Designing a nanobody against a PC4 domain protein

A lone histidine, the only one in the chain, sits on a strand of this target, a transcriptional coactivator p15 (PC4) C-terminal domain-containing protein from Lachnospiraceae. The binder is a 121-residue nanobody. All structures and changes in binding described here come from computation, not from experiment.

Target sequence: MPDLKYNIIQTLAVLPAVGKWHKELNLIEWGDRKAKYDIRGWNKDRSEMTKGITLSKEEMEYLKESIGGIEI

Starting nanobody: QVQLVESGGGLVQAGGSLRLSCTASGYTLSEGSNAWYRQAPGKERELVAAINFDDNTYYADSVKGRFTISRDNTKNTVSLQMDSLKPEDTAVYYCNANLFDEATPELFRFWGQGTQVTVSS

Residues are numbered sequentially along each chain, not by an antibody scheme. Mutations are always in the binder, and each variant is compared with the parent sequence, meaning the best design so far.

1. Phe100 to Tyr adds a hydroxyl in the CDR3 loop of the starting design, which has no reliable placement on the target. Would the prediction prefer this variant to the parent? Result: No, the parent is predicted to bind better. The variant has no reliable placement either, so contacts cannot explain the difference.

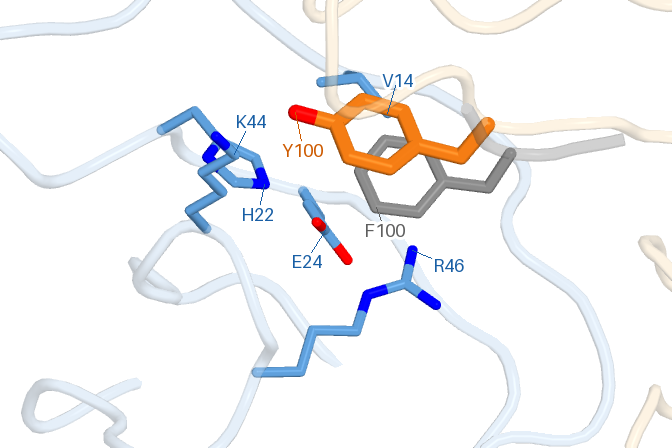
Phe100 to Tyr near target His22, Lys44 and Arg46, with the old side chain gray, the new one orange and target residues blue. Each close-up shows one of several predicted models, with close polar atoms joined by dashes; only those that persist from model to model count as bonds in the text.

2. Tyr58 to Pro in CDR2 comes with Phe100 to Met and Leu107 to Gly in CDR3, all at positions without known contacts. Is predicted binding better or worse? Result: Worse. The binding position stays uncertain, leaving the cause open.

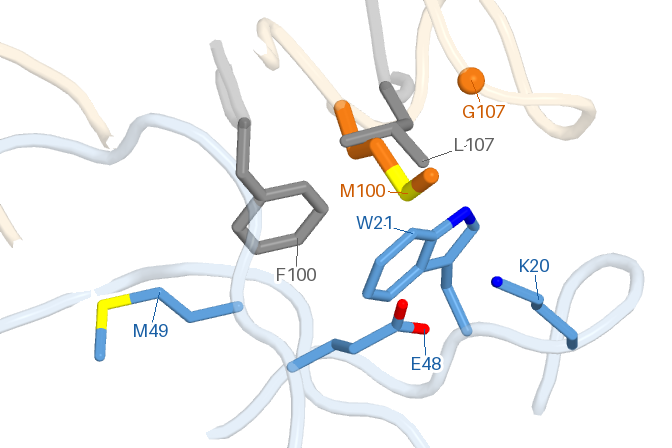
Phe100 to Met and Leu107 to Gly near target Lys20, Trp21, Glu48 and Met49, with the old binder laid onto the new pose.

3. Will Tyr58 to Thr, Phe100 to Trp and Leu107 to Ile, at those same positions, strengthen the modelled binding? Result: No, it is predicted to weaken. Again there is no trustworthy interface to interpret.

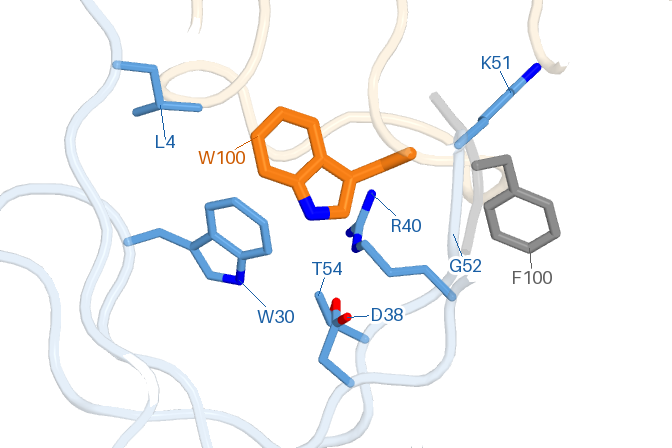
Phe100 to Trp near target Trp30, Asp38 and Arg40, with the old binder laid onto the new pose.

4. Glu102 to Pro replaces an acidic CDR3 residue whose contacts are unknown. Is this a better binder in the model? Result: Yes, far better, and it becomes the parent sequence. The nanobody now takes a well-defined position, with Pro102 against the target's Lys44 and Arg46. Proline restricts the backbone, so it may hold CDR3 in a shape that fits, and removing the charge could also matter.

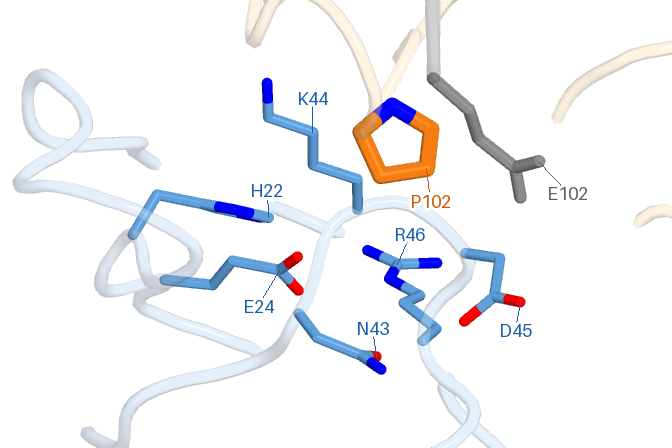
Glu102 to Pro near target Lys44, Asp45 and Arg46.

5. Leu107 lies against the target's strand at Thr11, Leu12 and Ala13. Would Leu107 to Ile be favored over the parent? Result: No, the parent is predicted to bind far better. The variant loses its defined placement. Isoleucine is as large and hydrophobic as leucine but branches closer to the backbone, which suggests that this spot is sensitive to shape.

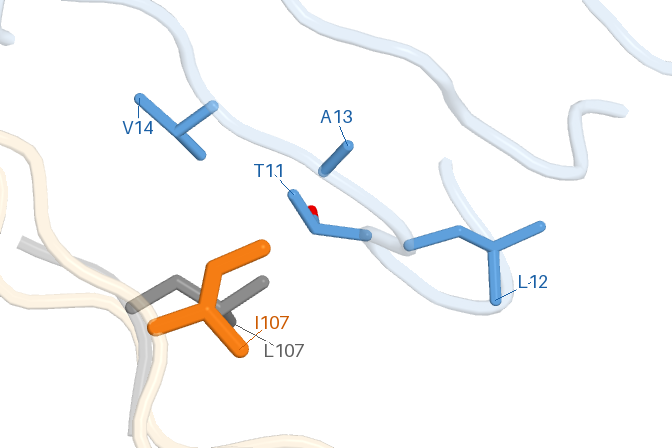
Leu107 to Ile beside target Thr11, Leu12, Ala13 and Val14.

6. In CDR3, Leu99 makes no lasting contact, Phe100 touches the target's Thr11, Val14, Glu24 and Arg46, and Pro105 touches its Val14 and His22. Is binding expected to be better or worse after Leu99 to Tyr, Phe100 to Tyr and Pro105 to Val? Result: Better, and all three carry forward. Tyr100 rests against the target's Val14, His22, Lys44 and Arg46, hydrogen bonding to His22 and the Lys44 backbone. Val105 still meets that histidine, while Tyr99 stays clear of the target. The binder's Pro102 largely lets go, and its Ala103 loses a backbone hydrogen bond to target Lys44. Tyrosine's new bonds plausibly help, but the gain belongs to the set. The same mutation lost in variant 1, so any benefit seems to depend on the surrounding loop.

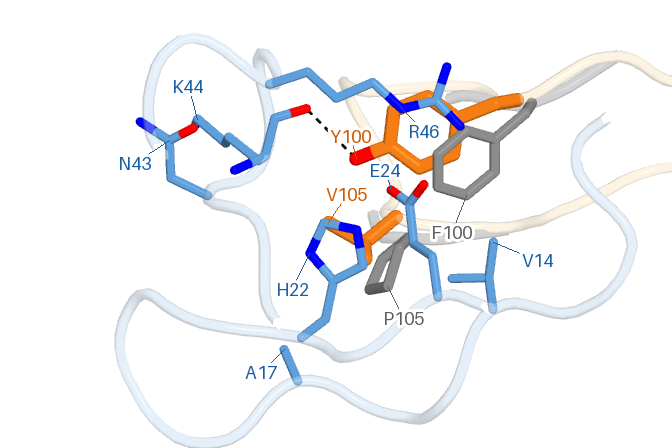
Phe100 to Tyr and Pro105 to Val near target Val14, His22, Lys44 and Arg46.

7. The binder's Asn56 hydrogen bonds to target Asn7, Asn98 bonds to the target's Thr11 backbone, and Val105 touches target His22. Will Asn56 to Asp, Asn98 to Lys and Val105 to Thr give stronger predicted binding? Result: No, far weaker. No dependable placement remains. Charges replacing neutral hydrogen-bonding groups may be responsible, though the mutations cannot be separated.

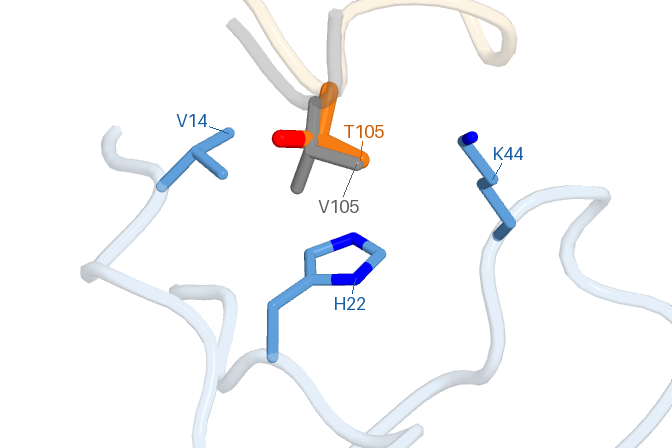
Val105 to Thr near target Val14, His22 and Lys44.

8. Asn56 to Asp and Asn98 to Gly alter those same bonding residues, and Pro102 to Glu changes one that only grazes the target's Lys44 and Asp45. Does the model rate this a better binder? Result: No, a far poorer one. Its position becomes uncertain. Losing the amides or loosening CDR3 could each contribute.

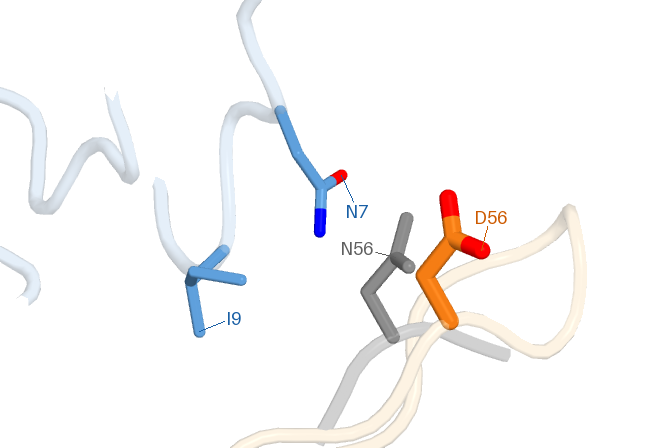
Asn56 to Asp near target Asn7 and Ile9.

9. Ser33, in CDR1, hydrogen bonds to the target's Gln10. Would Ser33 to Gln be preferred to the parent? Result: No, predicted binding is far better for the parent. The variant no longer settles reliably on the target. Glutamine can also form hydrogen bonds, but is probably too long for a gap that serine spans.

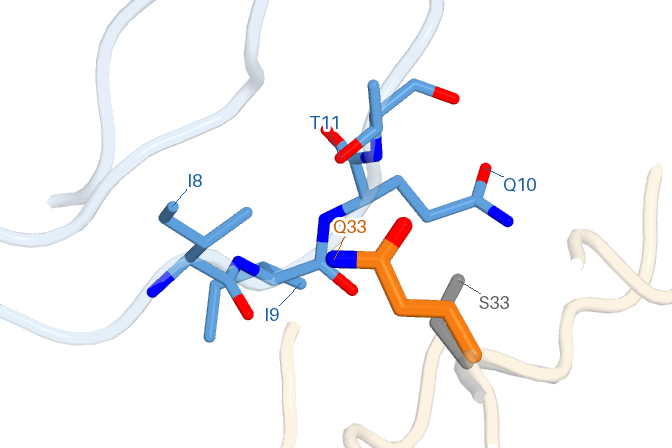
Ser33 to Gln near target Ile9, Gln10 and Thr11, with the variant laid onto the earlier design's pose.

10. The binder's Asp54 and Phe108 have no lasting contacts, and Arg109 just brushes target Leu12. Is computed binding better or worse after Asp54 to Tyr, Phe108 to Tyr and Arg109 to Lys? Result: Better, and this becomes the parent sequence. Lys109 hydrogen bonds to the target's Leu12 backbone, and the binder's Asn98 now also rests against target Gln10. Neither new tyrosine makes steady contact. Lysine's compact tip may suit the strand's backbone, although indirect help from the tyrosines remains possible.

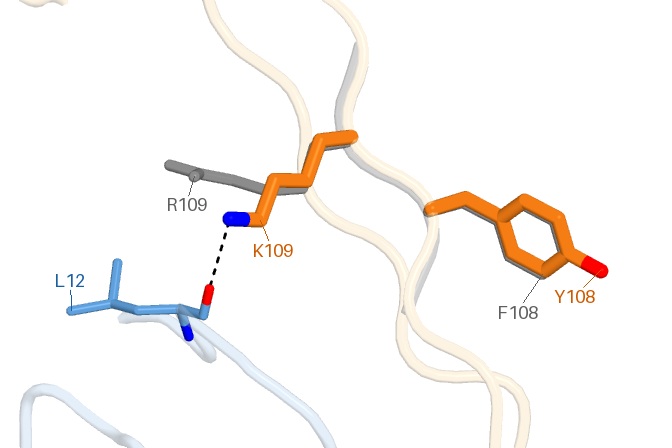
Arg109 to Lys and Phe108 to Tyr near target Leu12.

11. Asn98 engages the target's Gln10 and Thr11, whereas Leu29 and Tyr108 stay off the interface. Will Leu29 to Phe, Asn98 to Gly and Tyr108 to Gln tighten the modelled binding? Result: No, it is predicted to be much weaker. None of the new residues holds the target. The binder's Ser33 releases target Gln10, and Tyr100 stops resting on target His22, though it gains a bond to Glu24. Removing the asparagine is the likeliest cause, without being isolated.

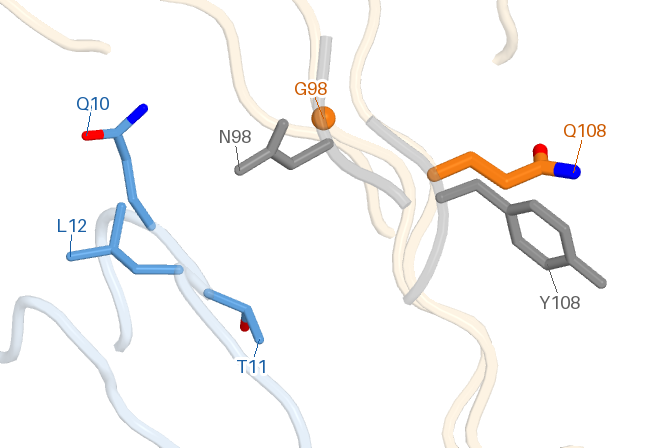
Asn98 to Gly and Tyr108 to Gln near target Gln10, Thr11 and Leu12.

12. Asn98 to Asp, Tyr100 to Phe and Leu107 to Val change residues that meet, respectively, the target's Gln10 and Thr11, its patch around His22, and its strand from Thr11 to Val14. Is this predicted to be a better binder? Result: No, a far poorer one. Asp98 loses the backbone bond, Phe100 lacks tyrosine's hydrogen bonds, and Val107 reaches only target Thr11 and Val14. New contacts form elsewhere around target Ile9 and Gln10, but apparently do not compensate.

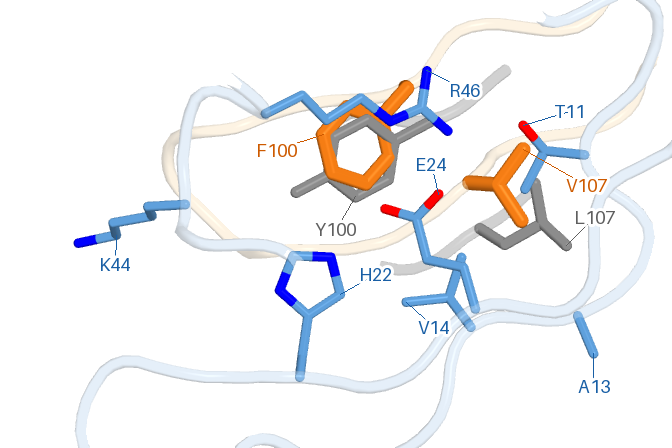
Tyr100 to Phe and Leu107 to Val near target Thr11, Val14, His22 and Arg46.

13. The binder's Tyr58 covers the target's Ile9, Leu27 and Ala35, while Asn98 and Tyr100 hold the contacts just described. Would Tyr58 to Asn, Asn98 to Tyr and Tyr100 to Ser be favored? Result: No, the parent is expected to bind far better. The variant cannot be placed reliably. It probably gives up useful aromatic surface while crowding the target's strand with a new ring.

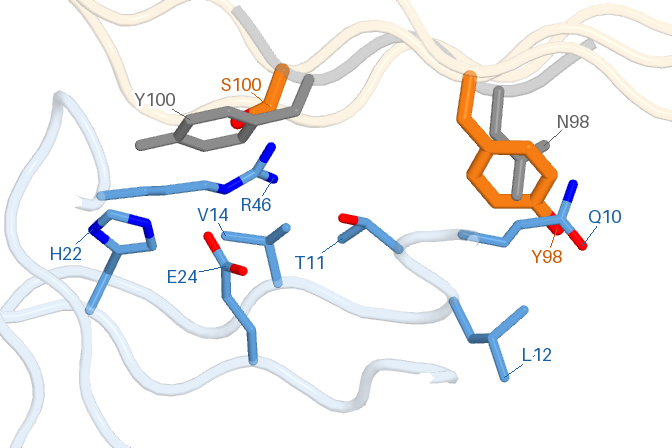
Tyr100 to Ser and Asn98 to Tyr near target Gln10, Thr11, Val14 and His22.

14. Asn98 and Lys109 bond to the target's backbone, and Pro102 skims target Lys44. Is predicted binding better or worse after Asn98 to Lys, Pro102 to Asp and Lys109 to Ser? Result: Far worse. Lys98 still touches target Gln10 and Asp102 still skims Lys44, but the backbone bonds at 98 and 109 disappear. Serine is probably too short to reach, and losing the proline may add to the cost.

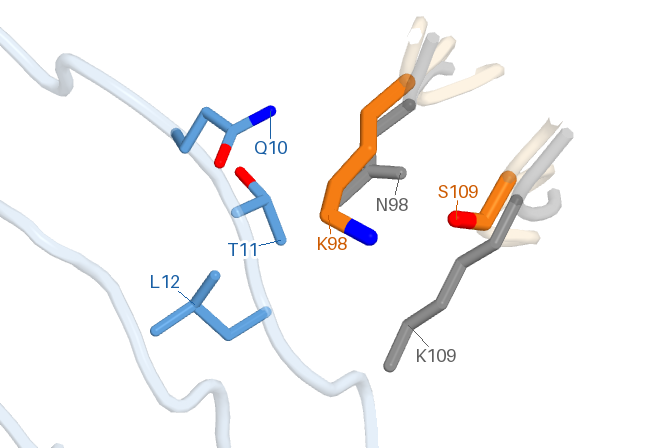
Asn98 to Lys and Lys109 to Ser near target Gln10, Thr11 and Leu12.

15. Asp55, in CDR2, makes no lasting contact. Will Asp55 to Gly let the binder hold on more strongly in the model? Result: No, about as strongly, so the parent stays. Glycine makes no steady contact either, suggesting that this side chain contributes little.

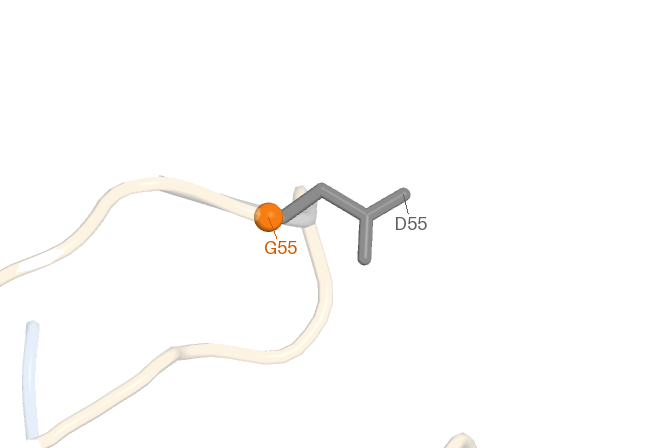
Asp55 to Gly, with no target residue close enough to be drawn.

16. Pro102 grazes target Lys44, Val105 touches target His22, and Lys109 bonds to the target's Leu12 backbone. Do Pro102 to Glu, Val105 to Pro and Lys109 to Arg, all starting residues restored, make a better predicted binder? Result: No, a far poorer one. Pro105 regains target Val14, but Glu102 and Arg109 make only glancing contact. The binder's Tyr100 gains a bond to target Glu24, yet loses its bond to the Lys44 backbone and its seat against His22. This fits the idea that loop shape positions the tyrosine.

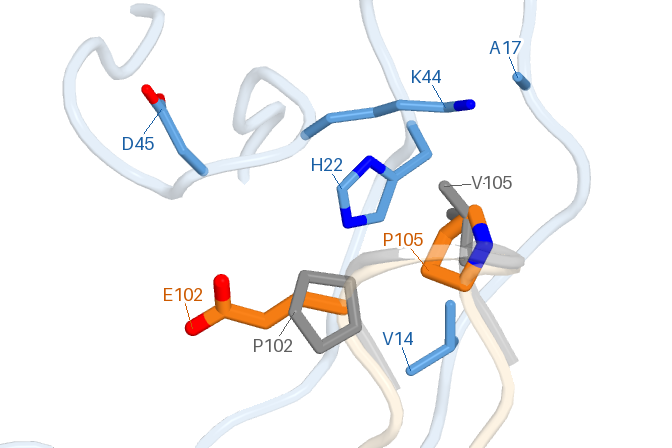
Val105 to Pro and Pro102 to Glu near target Val14, His22, Lys44 and Asp45.

17. Asn52, in CDR2, bonds to the target's Ile8 backbone and touches Ile9, while Ser33 and Asn98 meet target Gln10. Would Ser33 to Arg, Asn52 to Ser and Asn98 to Asp be preferred? Result: No, modelled binding strongly favors the parent. Arg33 bonds to the target's Ile9 backbone instead of Gln10, and Ser52 and Asp98 hardly reach the strand. The binder's Tyr58 also leaves target Leu27 and Ala35, and Asn96 loses its bond to Gln10. The long arginine may be displacing the binder, though it does not act alone.

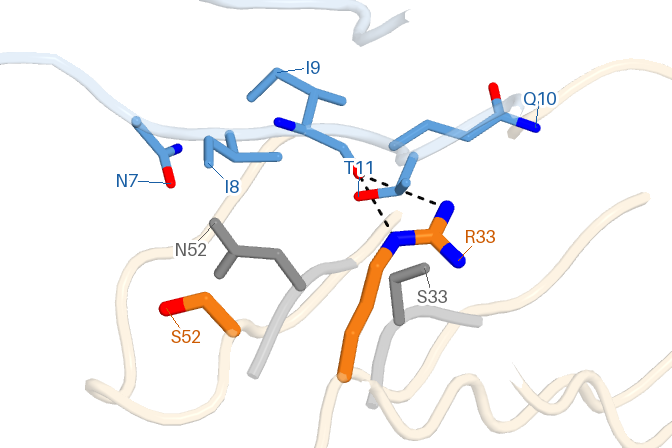
Ser33 to Arg and Asn52 to Ser near target Asn7, Ile8, Ile9 and Gln10.

18. Asn52, Asn98 and Leu107 together follow the target's strand from Ile8 to Val14. Is binding expected to be better or worse after Asn52 to Arg, Asn98 to Ser and Leu107 to Phe? Result: Far worse. Arg52 keeps the backbone bond and adds one to target Asn7, and Phe107 touches the same residues as leucine. Ser98, however, loses the bond to target Thr11. That loss or crowding may be responsible, but the contacts explain so large a drop only partly.

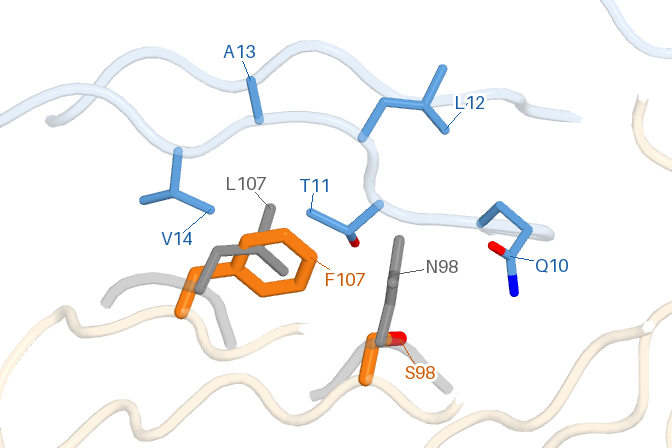
Leu107 to Phe and Asn98 to Ser beside the target's strand from Gln10 to Val14.

The best design overall is variant 10, predicted to bind far better than the start and with a confidently modelled interface. It carries Asp54 to Tyr, Leu99 to Tyr, Phe100 to Tyr, Glu102 to Pro, Pro105 to Val, Phe108 to Tyr and Arg109 to Lys.

Final nanobody: QVQLVESGGGLVQAGGSLRLSCTASGYTLSEGSNAWYRQAPGKERELVAAINFYDNTYYADSVKGRFTISRDNTKNTVSLQMDSLKPEDTAVYYCNANYYDPATVELYKFWGQGTQVTVSS

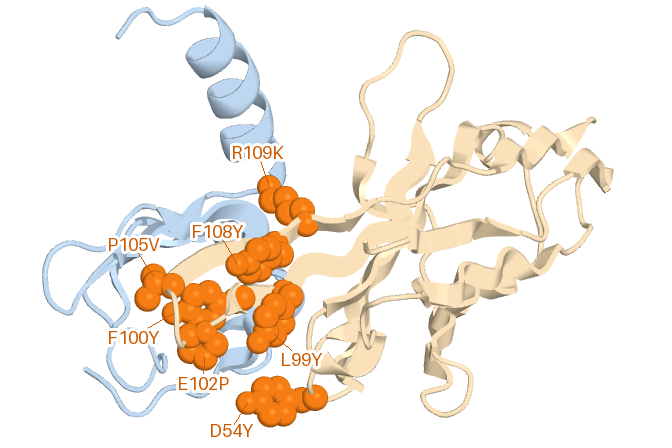
The whole final complex, with the target pale blue, the binder pale orange and side chains that differ from the start as orange spheres.

Along the target's strand from Asn7 to Val14, the predictions favor compact, neutral hydrogen-bonding residues: the binder's Ser33, Asn52, Asn56, Asn96 and Asn98. Framework Tyr37 also bonds to target Gln10, and Lys109 reaches the Leu12 backbone. The binder's Leu107 and Tyr58 supply nonpolar surface, while its framework Glu44 and Asp61 form salt bridges with target Lys64 and Lys34.

Around the target's His22, the predictions favor a ring with a hydroxyl at binder position 100, in a loop carrying Pro102 and Val105. They argue most directly against glutamine at 33, isoleucine at 107 and glutamate at 102, each compared through a single mutation. They also favor leaving Asn98 in place: every variant that replaces it is predicted to bind far worse, although always alongside other mutations.